# Side-chain substitutions in a minibinder against a Burkholderia DUF4367 protein

The target is a DUF4367 domain-containing protein from Burkholderia.

Target sequence: MSDFEFDISVDHAFDRSGGKAVLIKFSAPVVELNVYVSIVDVGKIIHFGRRGSDYALVGESANSSVHWKREDGDVYVLVGEDQEVWDFSIVINDDLLDQVISEIENLP

Starting minibinder sequence: SNKIRIQYRKKVGDKIITLTLESDGAIFASVKEGDDIIRIKVILEKDGVRYEVDKDGELTEEDKEVIKELLRKAFGQ

Co-folded model of the target and the binder:
Amino acid sequence: MSDFEFDISVDHAFDRSGGKAVLIKFSAPVVELNVYVSIVDVGKIIHFGRRGSDYALVGESANSSVHWKREDGDVYVLVGEDQEVWDFSIVINDDLLDQVISEIENLP
Amino acid sequence: SNKIRIQYRKKVGDKIITLTLESDGAIFASVKEGDDIIRIKVILEKDGVRYEVDKDGELTEEDKEVIKELLRKAFGQ
């Protein structure tokens, strides 16, 4: 068995309605998760990342809502109807989330 | 060294079946029905899939088919 290589990126994008957004991309060899966050909602993910909350409903991936939660020292990025009814997730730690937040804040 | 896990989940009636890919290459599944949970180590072999079920749980053939479906989603097969 081999380890996953994992990468993240944050870029400028447009959401489905053509509004300004950021694209948070989580990449591994077998999977790519693309999370579009409207520019007016970026403060919500920053607030979550700085531990202002343990849950946030922010962003969309492939027409599904994205839920962010902390549980048992892990950060869950969940794609689905809610925190308990979801089809796909990536589980990361706060160090990687801090990287995502820093990249959002440093976008030109 | 950021460790990650990737999870695929499917709800089948009252069961929730989750496949988890660990960053070290390990593959696990769980079958949850109410408060009951069966945990499985999933081992990919040349000719199929082997299941190591933890404790007193038993996998049904339907559970195995869902796990295989999730494996196909995860590995593009």

All structures and binding effects described here come from computation rather than experiment.

## Trial 1: R9Q

The starting design is the first template, the running best against which a trial is compared. R9, in the binder's first strand, lies against target W86, hydrogen-bonds to the backbone of target E84 and pairs backbones with target D87.

R9Q is predicted to stabilize the complex and enters the template. Glutamine keeps the packing and pairing, and trades the E84 bond for one to target W86. A neutral amide of this length may suit the tryptophan's surroundings better than a long, charged side chain.

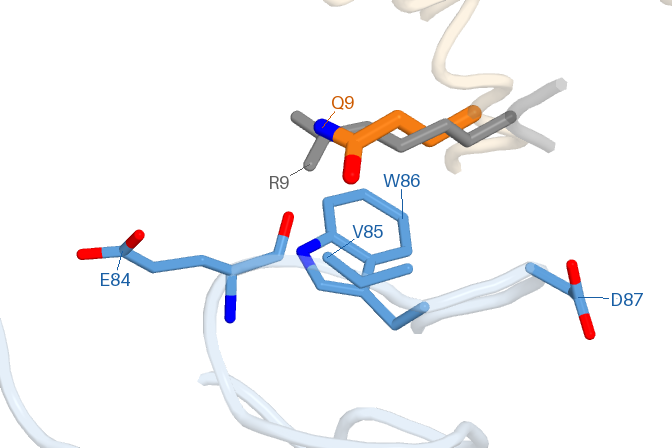
R9Q, with the old side chain in gray, the new one in orange, and target E84, V85, W86 and D87 in blue. In every panel, a dashed line is a polar contact in that particular model; the text counts only contacts that most of the models share.

## Trial 2: I6Q/Q7F

In the same strand, I6 nestles among target F4, F6, V31 and F88. Binder Q7 rests on target W86 and V91, and bonds to target S89 through both backbone and side chain.

The pair ranks far worse and is dropped. The binder cannot be placed reliably, so its new contacts are unknown. A polar amide in a hydrophobic cluster is a plausible cost, although the phenylalanine may also contribute.

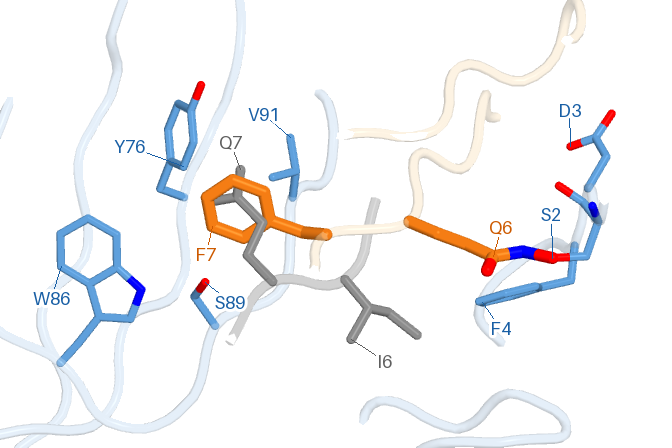
I6Q/Q7F with target S2, D3, F4, Y76, W86, S89 and V91.

## Trial 3: Q9K

Lysine replaces the template's Q9, which both touches and hydrogen-bonds to target W86. The predicted effect is negative, so glutamine stays.

K9 retains the packing and the backbone bond to target D87 but loses the bond to W86, while binder F75 gains contact with target V30. As with arginine, a positive side chain seems a poorer match here than glutamine.

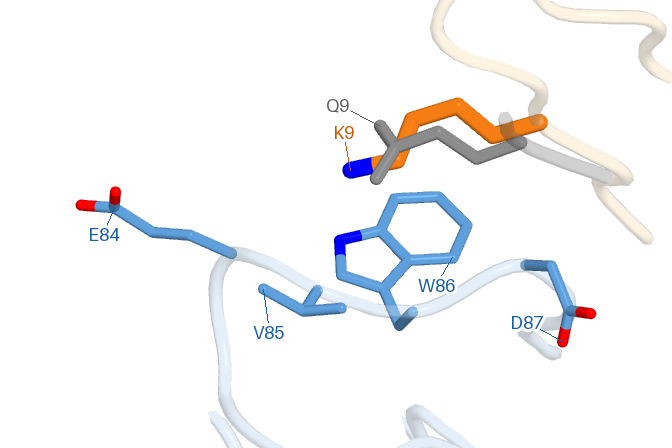
Q9K beside target E84, V85, W86 and D87.

## Trial 4: Q7D

This substitution shortens Q7, which spans target W86, S89 and V91, and gives it a negative charge. It is computed to be strongly unfavorable and is discarded.

No trustworthy bound arrangement emerges. Aspartate may be too short to cover the tryptophan and valine, and its charge probably sits badly on a target rich in acidic residues.

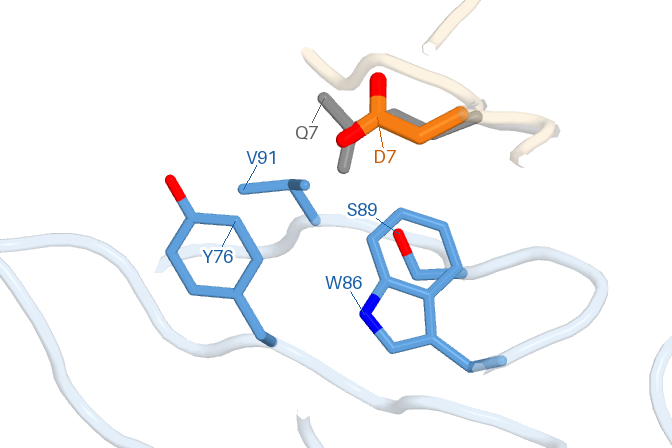
Q7D with target Y76, W86, S89 and V91.

## Trial 5: Q7A/E22K/S23F

Q7, with its contacts to target W86, S89 and V91, now changes alongside two binder residues near target F4. E22 in the second strand only grazes that phenylalanine, whereas S23 in the following loop leans on it and shares a backbone hydrogen bond with it.

The combination is predicted to destabilize the complex greatly, and the template stands. With no dependable model of the complex, the cause is uncertain: alanine offers little packing surface, and phenylalanine could crowd the loop.

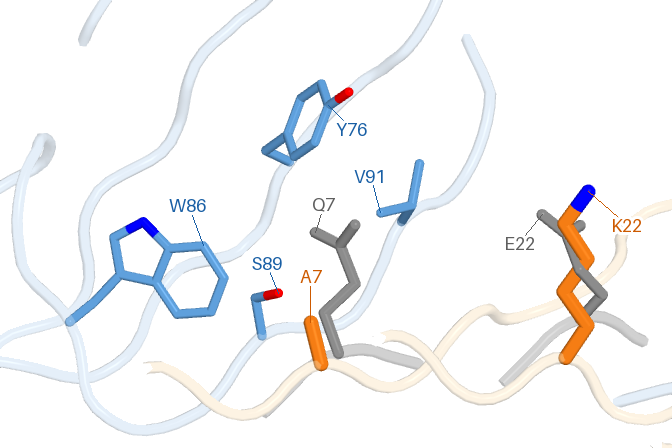
Q7A and E22K, shown with target Y76, W86, S89 and V91.

## Trial 6: K11Y

K11, farther along the binder's first strand, makes only glancing contact with target V85. Tyrosine here ranks worse and is not kept.

Y11 does form a hydrogen bond to the backbone of target E84, so the contacts do not explain the decline. An added bond need not be a net gain, since polar groups must give up water to form it.

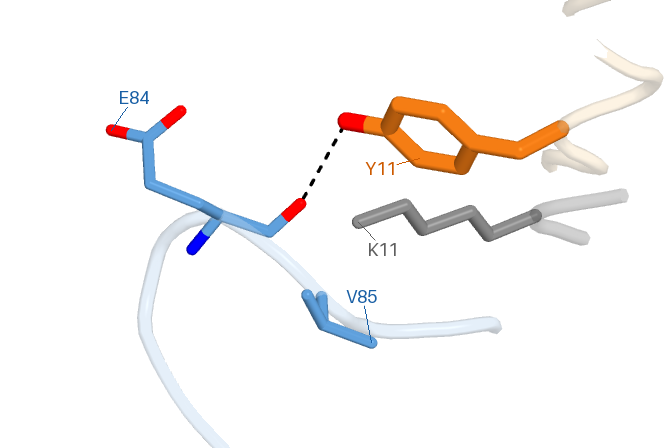
K11Y next to target E84 and V85.

## Trial 7: E33I/D54E/K68E

E33 lies in the binder's third strand, D54 in a loop and K68 in the helix. None has a lasting contact with the target.

Together the substitutions are computed to be strongly favorable, and all three join the template. The new residues also lack steady target contacts, leaving the gain unexplained at the interface. Isoleucine's preference for strands or the rearranged charges might help indirectly, but no single substitution can take the credit.

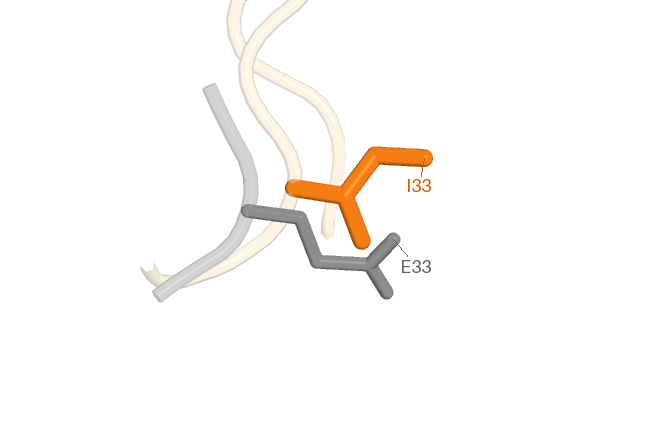
E33I, with no target residue near enough to be drawn.

## Trial 8: D24M

D24, in a binder loop, brushes target M1 and D3. Methionine has a large negative predicted effect, and aspartate is retained.

M24 reaches target F4 and V30, and binder K11 meets target V85. However, binder S23 loses its backbone bond to target F4, and binder I4 and L21 lose contact with target E5 and M1, respectively. The new hydrophobic contact appears to come at the cost of disturbing the target's N-terminal segment.

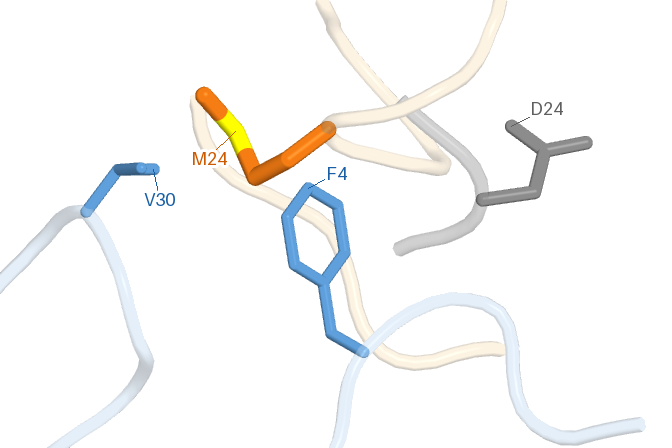
D24M near target F4 and V30, with the old binder superimposed on the new pose.

## Trial 9: Q9N

In the current template, Q9 lies against target W86 and pairs with the backbone of target D87. Asparagine keeps the amide but is one methylene shorter. It ranks far worse and is set aside.

N9 preserves both contacts and adds bonds to the backbone of target E84 and W86, while binder I4 parts from target E5. These changes do not readily explain so large a loss. Perhaps the shorter amide reaches its partners only by shifting the strand.

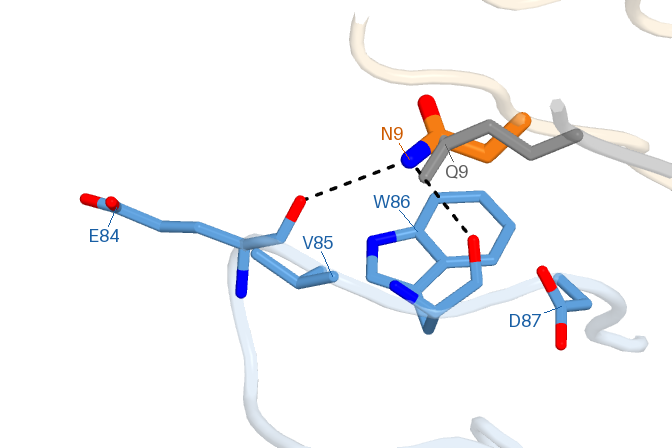
Q9N alongside target E84, V85, W86 and D87.

## Trial 10: R5K

R5 in the first strand forms a salt bridge with target D74 and a hydrogen bond with target Y76. It also touches target V91 and pairs with its backbone.

Lysine is computed to be about neutral, so the template keeps arginine. K5 holds only the interactions with V91, which suggests that the salt bridge and the tyrosine bond add little net stability.

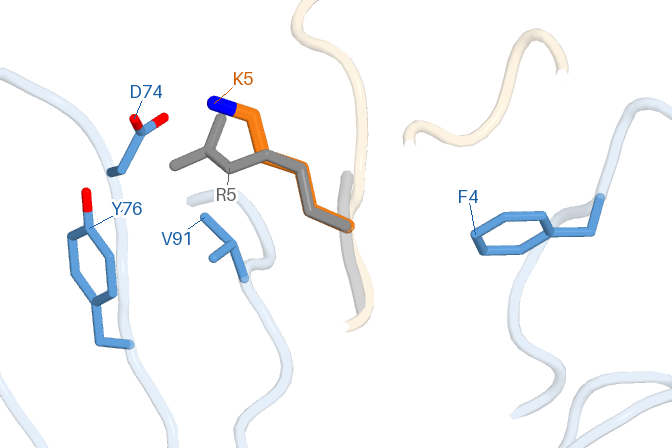
R5K with target F4, D74, Y76 and V91.

## Trial 11: I4D/R5K/Y8E

Binder I4, in the loop before the first strand, contacts target F4, E5 and F6. Within the strand, R5 engages target D74, Y76 and V91, and Y8 rests against target F88.

This set is predicted to destabilize the complex severely and is rejected. D4 keeps only target F6, E8 still meets F88, and K5 bridges to D74 without bonding to Y76. Binder L21 also loses target M1. Since R5K alone changes little, the likelier cause is one or both carboxylates lying against aromatic rings.

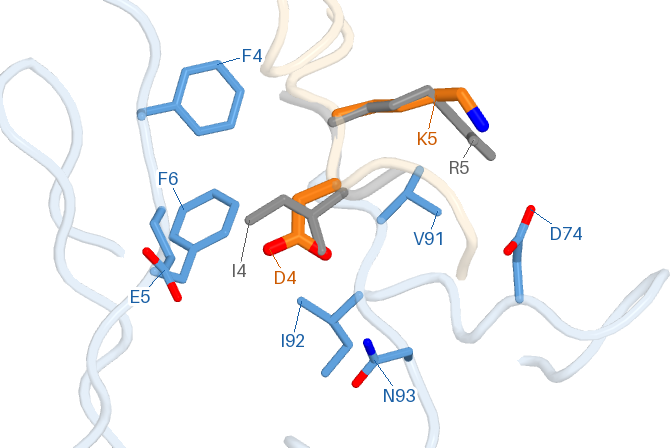
I4D and R5K among target F4, E5, F6, D74, V91, I92 and N93.

## Trial 12: I6V

Valine trims one carbon from I6, which sits in the cluster of target F4, F6, V31 and F88. The predicted effect is strongly negative, and isoleucine remains.

V6 still touches target F4 and F88 but no longer reaches F6 or V31, and binder L21 separates from target M1. Both side chains are hydrophobic and suit strands, so the difference probably lies in how fully they fill the pocket.

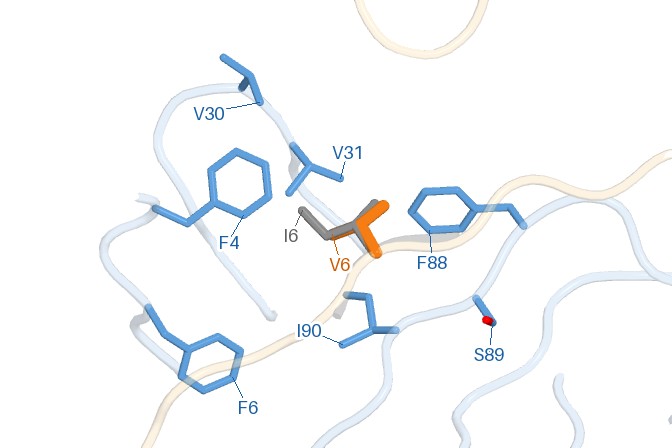
I6V amid target F4, F6, V30, V31, F88, S89 and I90.

## Trial 13: I4L/Q9R/G25L

I4 lies along target F4, E5 and F6, while Q9 engages target W86 and D87. G25, in the binder's third strand, skims target M1, S2 and D3.

The variant ranks far worse and is abandoned, with no reliable binding geometry to inspect. Arginine reverses the favorable substitution of trial 1, and leucine may be too bulky for the glycine site, but the three effects cannot be separated.

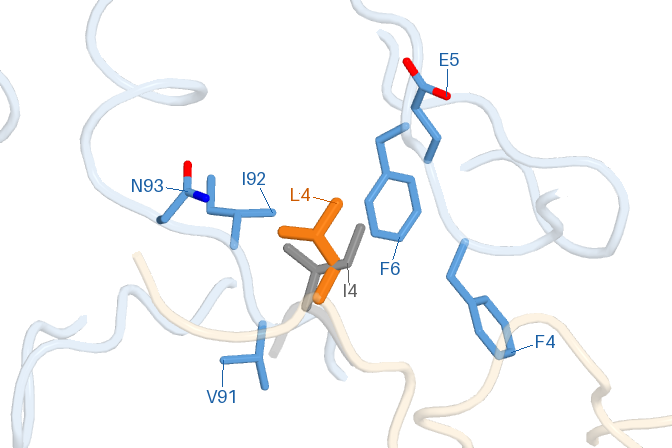
I4L with target F4, E5, F6, V91, I92 and N93.

## Trial 14: I4P

Here loop residue I4 alone changes, putting a proline ring where isoleucine contacts target F4, E5 and F6. The substitution is predicted to stabilize the complex and is carried forward.

P4 keeps target F4 and F6. Binder K3 gains a salt bridge to target D3 and binder K11 settles against target V85, while binder L21 and F75 release target M1. Proline restricts the backbone and may hold the loop in a shape suited to binding, while still offering a nonpolar face to the aromatic rings.

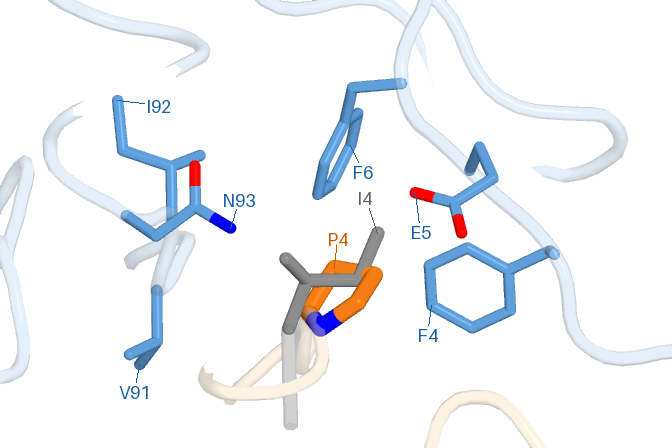
I4P beside target F4, E5, F6, V91, I92 and N93.

## Trial 15: P4D/Q7L/Q9N

P4 covers target F4 and F6, Q7 spans target W86, S89 and V91, and Q9 bonds to the backbone of target W86 and D87. Replacing all three is computed to be highly unfavorable, leaving the template unchanged.

The binder's position is too uncertain to assign contacts. Q9N is unfavorable by itself in trial 9, and aspartate at position 4 appears in the unfavorable set of trial 11, so this result says little about leucine at position 7.

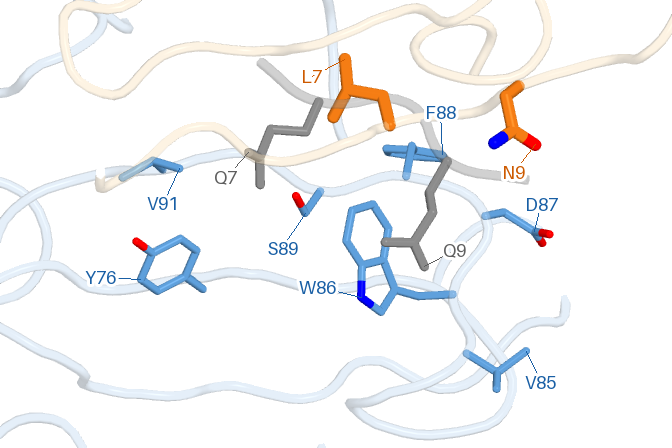
Q7L and Q9N with target Y76, V85, W86, D87, F88, S89 and V91.

## Trial 16: L21A

Alanine removes most of the side chain of L21, a second-strand residue in marginal contact with target F4. It ranks worse, and leucine stays.

A21 and binder F75 now touch target M1, and binder R5 bonds to target Y76. Meanwhile binder K3, P4 and K11 lose their contacts with target D3, F4 and V85, respectively. Leucine may matter mainly as support for the surrounding interface.

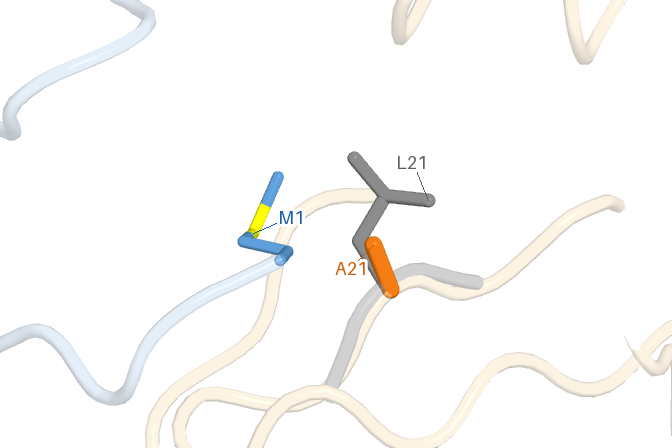
L21A near target M1.

## Trial 17: Q7K/I16F

Q7 rests on target W86 and V91 and hydrogen-bonds to target S89. I16, in the binder's second strand, scarcely reaches target E84.

The predicted effect is positive, and both substitutions pass into the template. K7 keeps the packing and the backbone pairing but gives up the side-chain bond to S89. F16 lies against target V85, and binder Q9 gains a bond to the backbone of target E84. Lysine's length and charge may suit this acidic target, and phenylalanine extends the nonpolar contact; either or both could be responsible.

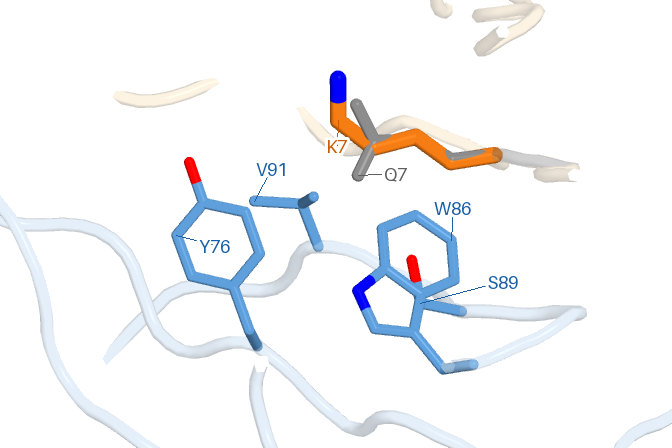
Q7K with target Y76, W86, S89 and V91.

## Trial 18: P4Y

Tyrosine replaces P4, which in this template touches target F4, E5 and F6. It is predicted to destabilize the complex substantially and is not adopted.

Y4 keeps target E5 and F6 and reaches target I92 and L96, but leaves F4. Binder N2 loses its hold on target D74, and binder K3 its salt bridge to target D3. A large side chain without proline's constraint probably rearranges the binder's N-terminal loop.

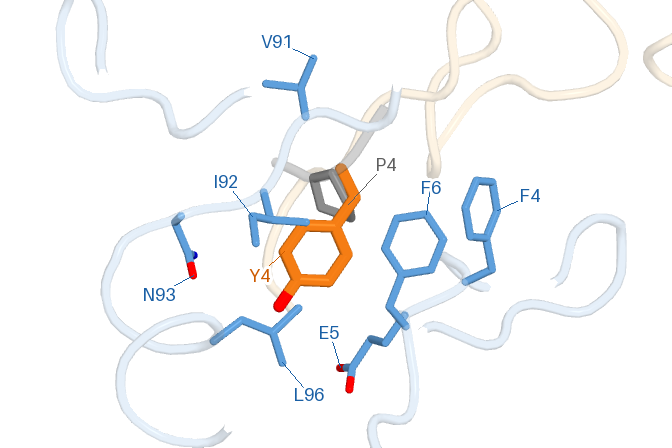
P4Y among target F4, E5, F6, V91, I92, N93 and L96.

## The resulting design

The best design overall comes from trial 17 and carries I4P/Q7K/Q9Q-independent changes only where the trials kept them: relative to the start, it is I4P/Q7K/R9Q/I16F/E33I/D54E/K68E. It ranks far better than the starting design, and its interface is predicted with confidence.

Final sequence: SNKPRIKYQKKVGDKFITLTLESDGAIFASVKIGDDIIRIKVILEKDGVRYEVEKDGELTEEDKEVIEELLRKAFGQ

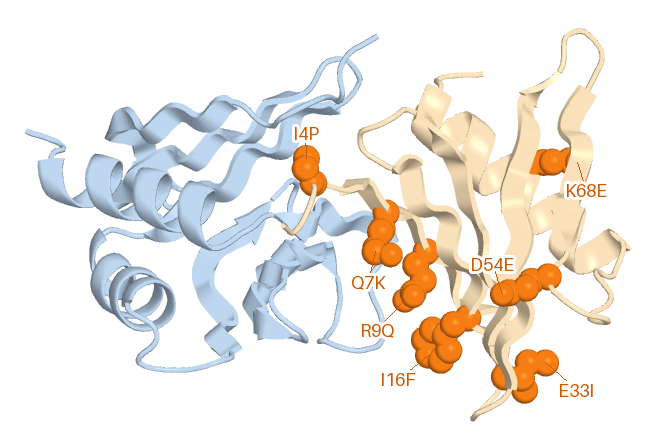
The final complex, with the target in pale blue, the binder in pale orange and the side chains that differ from the start as orange spheres.

## What this target wants from a binder

The predictions favor a binder strand whose positions 5, 7 and 9 pair with the backbone of target V91, S89 and D87. Along it, position 6 prefers isoleucine, filling the space among target F4, F6, V31 and F88, while binder Y8 also covers F88. Position 5 accepts arginine or lysine. Position 7 does well with a long side chain, glutamine or lysine, across target W86 and V91. Position 9 prefers glutamine to arginine, lysine or asparagine.

Around the target's N-terminal segment, the predictions favor a binder with proline at 4, leucine at 21 and a loop that preserves the backbone bond from S23 to target F4. Binder F16, against target V85, is favorable together with K7. E33I/D54E/K68E is strongly favorable as a group despite making no steady target contact.

The predictions argue against shortening binder residues 6, 9 or 21, and against aspartate at 7, tyrosine at 4 or 11, and methionine at 24. Acidic residues facing the target's phenylalanines are also suspect, though tried only in combinations. New contacts are a poor guide on their own, especially when existing ones are lost to make them.